Scientist: The target is a bacterial helix-turn-helix domain protein: MIKCHFSRILGEKKLKVAEVARETGINKNTLHRLYNETATRVELDVIEKLCKYLDVEIGELLEIQGTD
The starting antibody Fv, numbered sequentially along each chain, is: VH: QVQLQQSRAELARPGASVKMSCKASGYTFTKYIMQWVKQRPGQALEWIGYIFLLLDILKNNQKFKDKATLTADKSSSTAYMQLSSLTSDDSAVYYCARSLQGEAYWGQGTTLTVSS VL: DIVLTQSPAILSVTPGDSVSLSCRASQSIEDMLHWYQQRSHESPRLLITYATMLISGIPSRFSGNGSGTDFTLNINSVETEDFGMYFCQQILEEPLTFGGGTKLEIK

Folding the sequences together gives this model.
């Protein structure tokens, strides 16, 4: 299972989803689904924008956790 | 120390153009939004727009889309705003500003006076 | 565009008084509101972010509350350095509009 760390990273950086959406141009609902961990899909350009914006590597944003 | 140093006061004639600058230091210029704000004497602040080089994003308030052109130079860490077709309504102080996770940094302002 | 209406336009007080400044949005902006102070001939200074979060280095006599459409900046025991203009700004959606301001002046 893939764990999305978006909500934790925003909390650490004291950022709000609405601000990230506005500043990155990413659809607010897309970001809310990542934040609430209800997303089953994500576009590669969204991953790139978020990693650049948050200054993190892809593996820090998305992690394969040790369950089959 | 984050610093935003704006260019000197400008005096211009109606119909002319001016280009003012905002030189940033103390942080990675491309990683943060640089916004511009207008304030006429004794009046409220007006948001003009911003540039975000990291993601190649430019946003303008529709009110200023034909008035203000925002650019930036990565190598000099300098944001620019060009104001065109100047009228007396463009006489104001213009600020550059950016936010950093619960803090904001503002330039000292550039005063533009448009007179015949 | 989201309109922010600040009231009162002018607030005359004596140092030591406690005051509340109002900012009302034309539609819900959640908690996405900044408060600024602008002293005469100075650049704006950020006081409060996200309606309630006090900026580091700002005196604790300043506080903010509200969400949705109604927001308040509180100043407990006004000091002489607090006189000047106060602006709210919404940061939910572009254009990132400001309120018209409240002038805090000495009585």
Where is the site?

Colleague: It spans helices and loops, mainly target Lys14 to Lys28 and Lys49 to Asp55, and is rich in charged side chains. Every structure and binding effect we discuss is a computational prediction, not a measurement. Each variant builds on the reference, the best design so far.

Scientist: Would a variant with heavy F52K and I57L outcompete the starting design?

Colleague: No, it is predicted to lose. In CDR-H2, Phe52 rests against target Glu23 and Tyr53, and Ile57 against Thr24. The variant has no reliable pose. Trading an aromatic ring for a flexible charge may cost packing, but either substitution could be responsible.

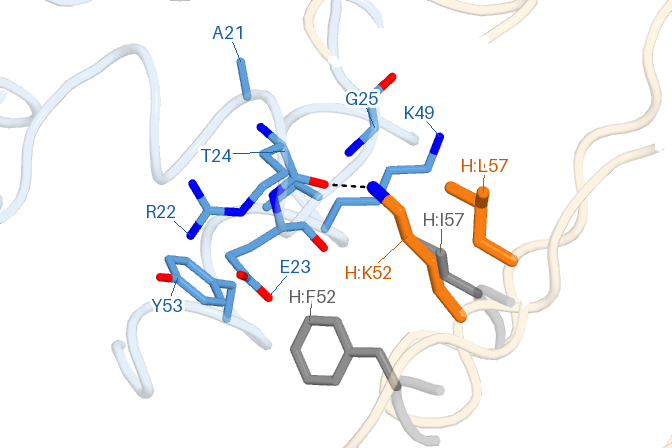
Heavy F52K and I57L near target Glu23, Thr24 and Tyr53, with old side chains gray, new ones orange and target residues blue. Dashes in these pictures mark polar contacts in a single prediction; the discussion ignores those that don't recur across predictions.

Scientist: What do heavy F52I and Q101L do to affinity?

Colleague: They lower predicted affinity, and the pose is uncertain. Isoleucine lacks the flat ring that meets target Tyr53. In CDR-H3, leucine removes the polar amide of Gln101, which lies against target Leu15. Greasy side chains alone seem insufficient.

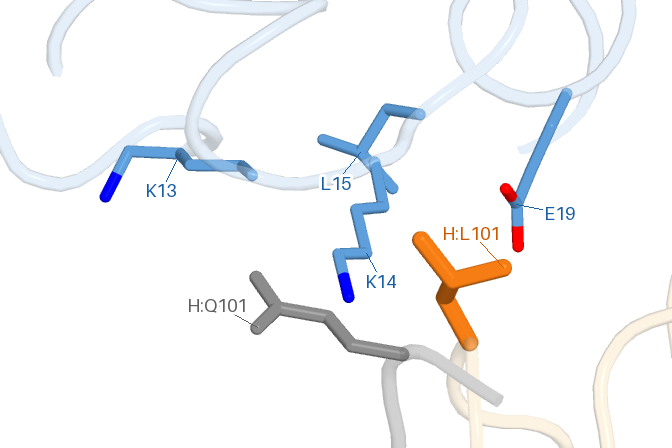
Heavy Q101L beside target Lys14, Leu15 and Glu19.

Scientist: Is heavy L100G with light Y50H an upgrade?

Colleague: Yes, a predicted upgrade, and it becomes the reference. Heavy Leu100 has no stable contact, while glycine grazes target Glu23, perhaps letting CDR-H3 settle. In CDR-L2, His50 keeps tyrosine's contact with target Lys16 and hydrogen bond to Glu19, and adds packing against Glu19. Either substitution could supply the gain.

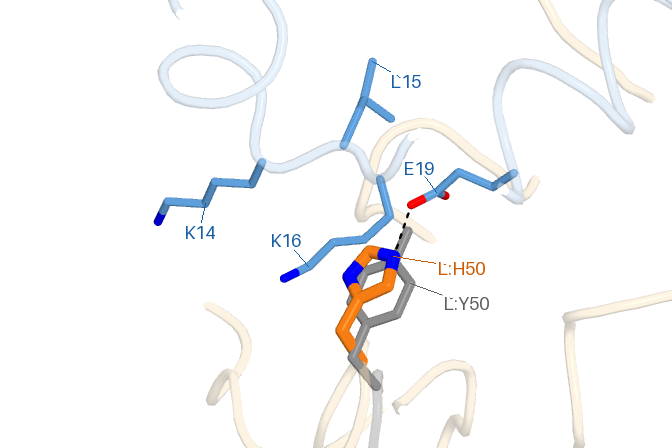
Light Y50H beside target Lys16 and Glu19.

Scientist: Is heavy Y50T with light E93P an improvement or a regression?

Colleague: A predicted regression, with no dependable pose. Heavy Tyr50 only brushes target Arg22 and Glu23, and light Glu93 brushes Arg22, so contacts explain little. Threonine might leave a gap, or proline might distort CDR-L3.

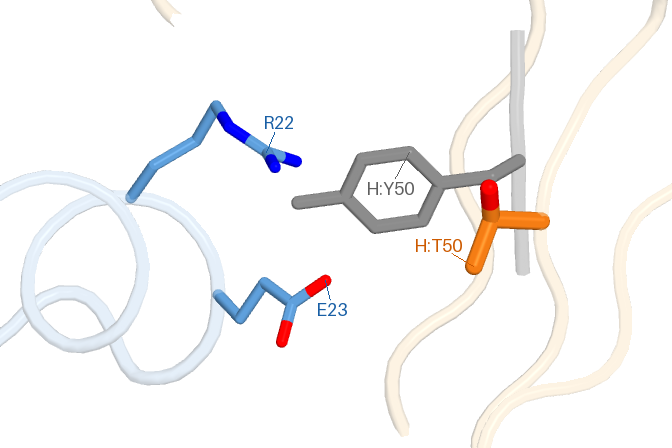
Heavy Y50T beside target Arg22 and Glu23.

Scientist: How does light E30R look for binding?

Colleague: Very poor; predicted binding deteriorates sharply. Glu30 in CDR-L1 forms a salt bridge with target Lys28. The variant's pose is unresolved, but reversing the charge probably turns attraction into repulsion.

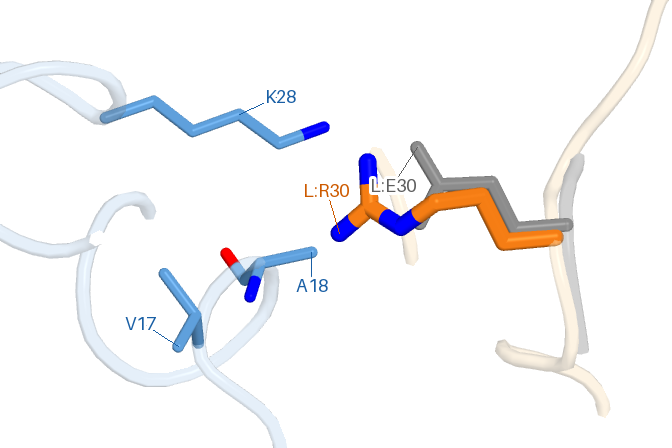
Light E30R, laid onto the earlier design's pose, near target Ala18 and Lys28.

Scientist: Does light D31F retain, exceed or fall short of the reference's binding?

Colleague: It falls short in the prediction, and no clear pose emerges. Asp31 pairs with target Lys16, a salt bridge that phenylalanine cannot make. This edge of CDR-L1 seems to need acids facing the target's lysines.

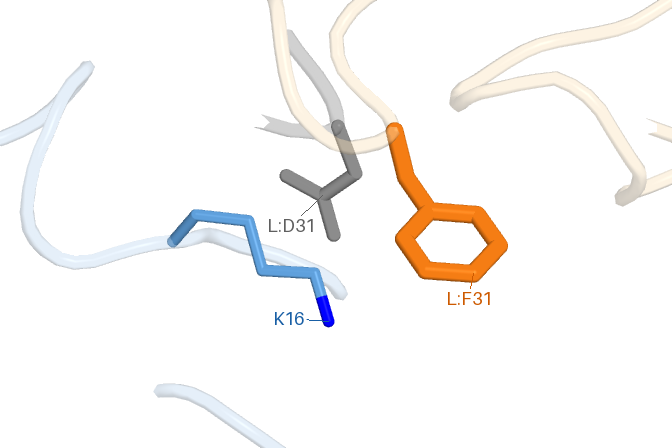
Light D31F beside target Lys16.

Scientist: Would heavy F52I with light E94W outcompete the reference?

Colleague: No, it is expected to lose badly. The ring against target Tyr53 goes, and bulky tryptophan replaces the CDR-L3 glutamate lying along target Arg22. Without a trustworthy pose, I can't divide the blame.

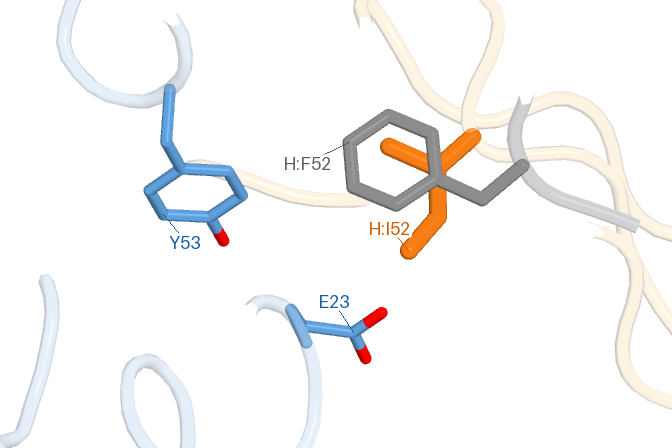
Heavy F52I beside target Glu23 and Tyr53.

Scientist: What does light M32L do to affinity?

Colleague: It raises predicted affinity greatly, making this the reference. Met32 in CDR-L1 touches target Lys16, Ala18 and Glu19; leucine keeps Lys16 and Glu19. Elsewhere, heavy Leu55 gains packing against target Lys49 and the heavy Gln101 backbone hydrogen-bonds to Glu23, though light His50 loses Lys16. The shorter, branched side chain may seat the whole antibody better.

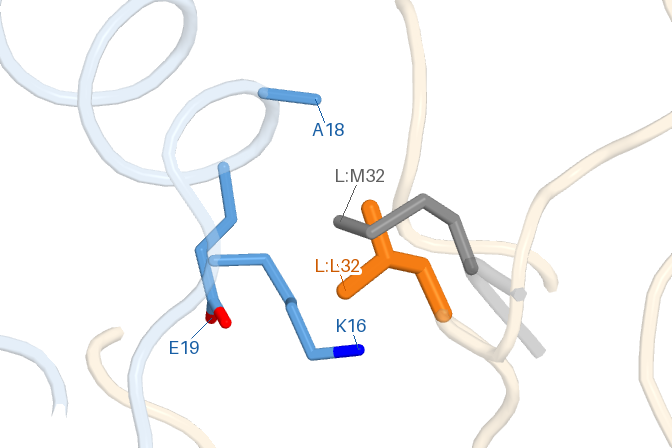
Light M32L beside target Lys16, Ala18 and Glu19.

Scientist: Is light H50Y with I55M an upgrade?

Colleague: No, it's a predicted sideways move, so the reference stays. Tyrosine keeps the Glu19 interactions and regains target Lys16, while light position 55 makes no lasting contact either way. Heavy Gly102 adds a backbone hydrogen bond to Glu19, without net benefit. Either hydrogen-bonding ring seems acceptable at light 50.

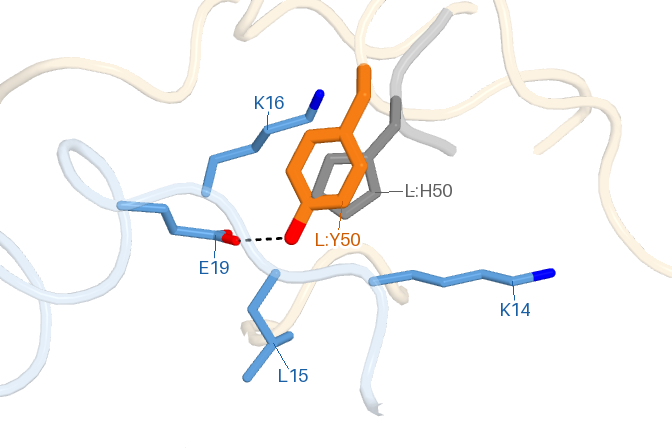
Light H50Y beside target Lys16 and Glu19.

Scientist: Is heavy Y50A with F52H an improvement or a regression?

Colleague: A large predicted regression. Tyr50 skims target Arg22 and Glu23, and Phe52 meets Tyr53, but neither replacement holds a contact. Despite new contacts elsewhere, heavy Leu55 and Ile57 lose target Thr24, and Gln101 loses its bond to Glu23. The original rings may together brace CDR-H2.

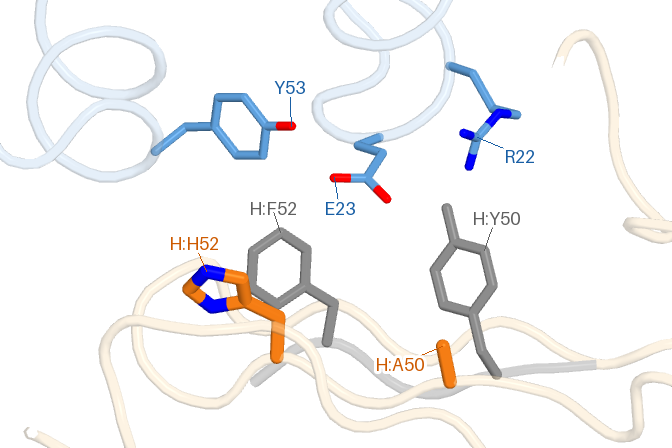
Heavy Y50A and F52H near target Arg22, Glu23 and Tyr53.

Scientist: How do heavy G100K and light L92R look?

Colleague: Poor; predicted binding declines. Unlike glycine, heavy Lys100 reaches target Tyr53, packing against it and hydrogen-bonding to its backbone. In CDR-L3, Leu92 only grazes target Ala18 and Arg22; arginine presses on Ala18 but brings positive charge near Lys28. Repulsion could contribute, as could bulk at heavy 100.

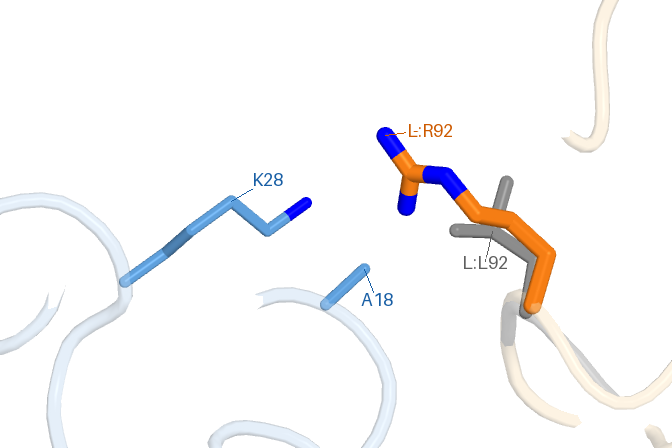
Light L92R beside target Ala18 and Lys28.

Scientist: Does light L32K with H50K retain, exceed or fall short of the reference's binding?

Colleague: It is predicted to fall far short, with no settled pose. Leu32 lies against target Lys16 and Glu19, and His50 hydrogen-bonds to Glu19. Lysines might seem suited to that glutamate, but probably spoil the packing and repel Lys16.

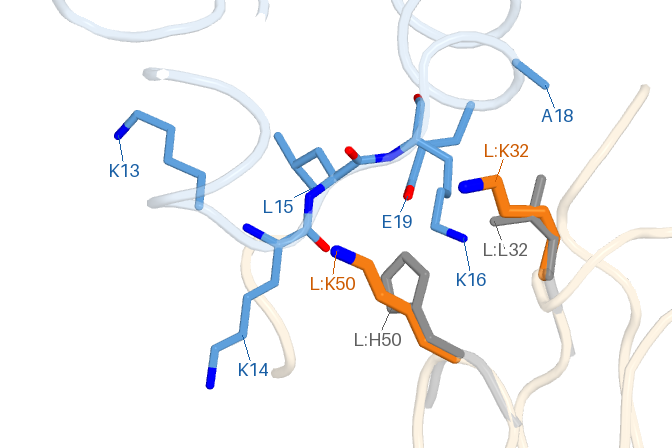
Light L32K and H50K, laid onto the earlier design's pose, near target Lys14, Lys16 and Glu19.

Scientist: Would heavy G100R with light L92E outcompete the reference?

Colleague: No, it is expected to lose heavily. Light Glu92 gains a salt bridge to target Lys28, and heavy Arg100 engages Tyr53 as lysine does. However, heavy Gln101 loses its hydrogen bonds to Glu23 and the Tyr53 backbone, and its packing on Tyr53. With either charge at light 92, variants with a long basic residue at heavy 100 lose, which casts suspicion on that residue without isolating it.

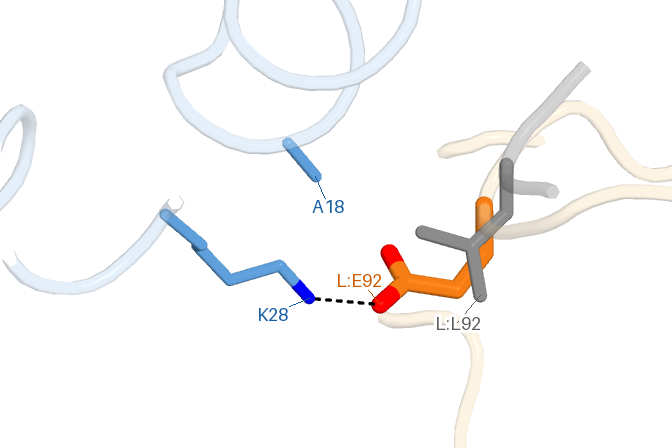
Light L92E beside target Ala18 and Lys28.

Scientist: What does light E94D do to affinity?

Colleague: Nothing meaningful; predicted affinity holds steady, and Glu94 stays. Aspartate keeps the packing against target Arg22 and adds a salt bridge. An exposed ion pair may gain little over contact with water.

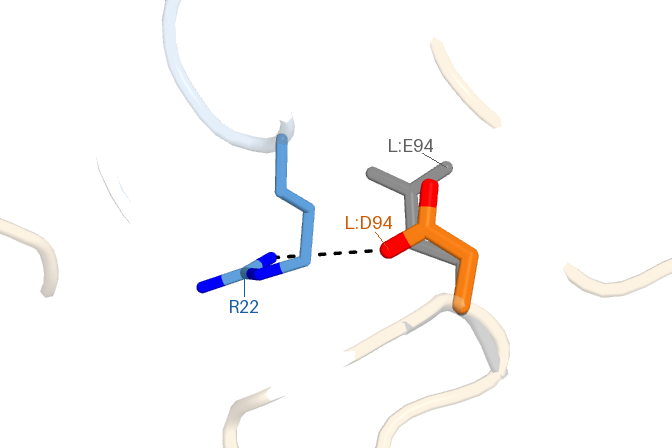
Light E94D beside target Arg22.

Scientist: Is heavy I33L with E103K an upgrade?

Colleague: Yes, a predicted upgrade, and both are kept. Ile33 in CDR-H1 sits against target Glu23, whereas leucine only skims Arg22 and Glu23. Heavy position 103 in CDR-H3 makes no persistent contact before or after. The contacts don't explain this gain.

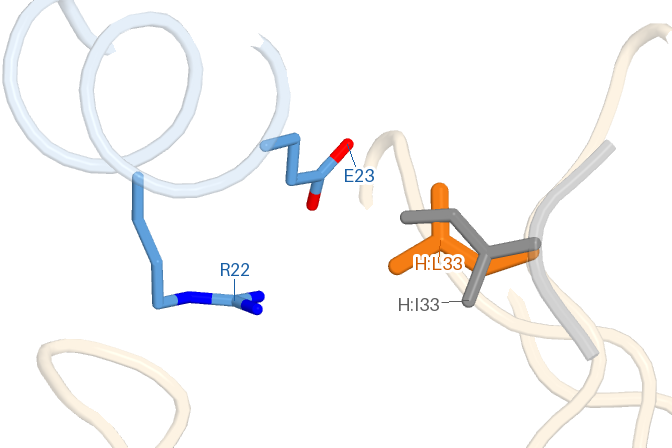
Heavy I33L beside target Arg22 and Glu23.

Scientist: Which design is best overall?

Colleague: That one, with heavy I33L, L100G and E103K and light M32L and Y50H. It is predicted to bind far better than the start, with a confidently modelled interface: VH: QVQLQQSRAELARPGASVKMSCKASGYTFTKYLMQWVKQRPGQALEWIGYIFLLLDILKNNQKFKDKATLTADKSSSTAYMQLSSLTSDDSAVYYCARSGQGKAYWGQGTTLTVSS VL: DIVLTQSPAILSVTPGDSVSLSCRASQSIEDLLHWYQQRSHESPRLLITHATMLISGIPSRFSGNGSGTDFTLNINSVETEDFGMYFCQQILEEPLTFGGGTKLEIK

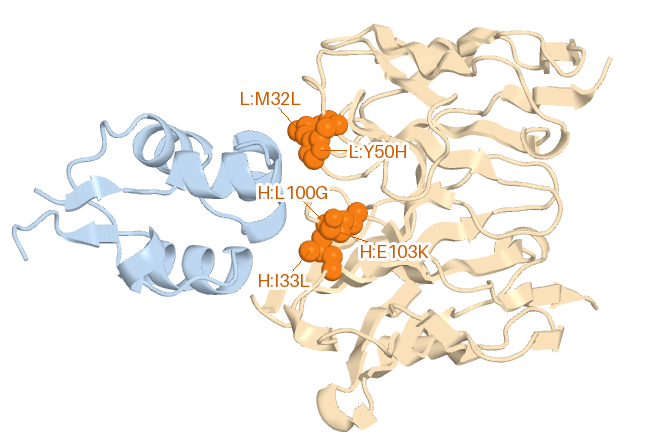
The final complex, with the target pale blue, the binder pale orange and side chains that differ from the start as orange spheres.

Scientist: So what does this target want from a binder?

Colleague: On the light chain, the predictions favor acids at 30 and 31 facing target Lys28 and Lys16, and either acid at 94 beside Arg22. They favor leucine at 32 against Lys16, Ala18 and Glu19, and histidine or tyrosine at 50 to hydrogen-bond with Glu19.

On the heavy chain, they favor keeping Tyr50 and Phe52, the latter against target Tyr53, with Leu54, Leu55 and Ile57 covering Thr24, Lys49 and Lys52. Heavy Lys31 pairs with target Asp55, and Gln101, next to a small Gly100, hydrogen-bonds to Glu23 and the Tyr53 backbone.

They disfavor removing the CDR-L1 acids. Judging from paired substitutions, they also argue against positive charges near the target's lysines, replacing the CDR-H2 rings, and long basic side chains at heavy 100, even when these add contacts.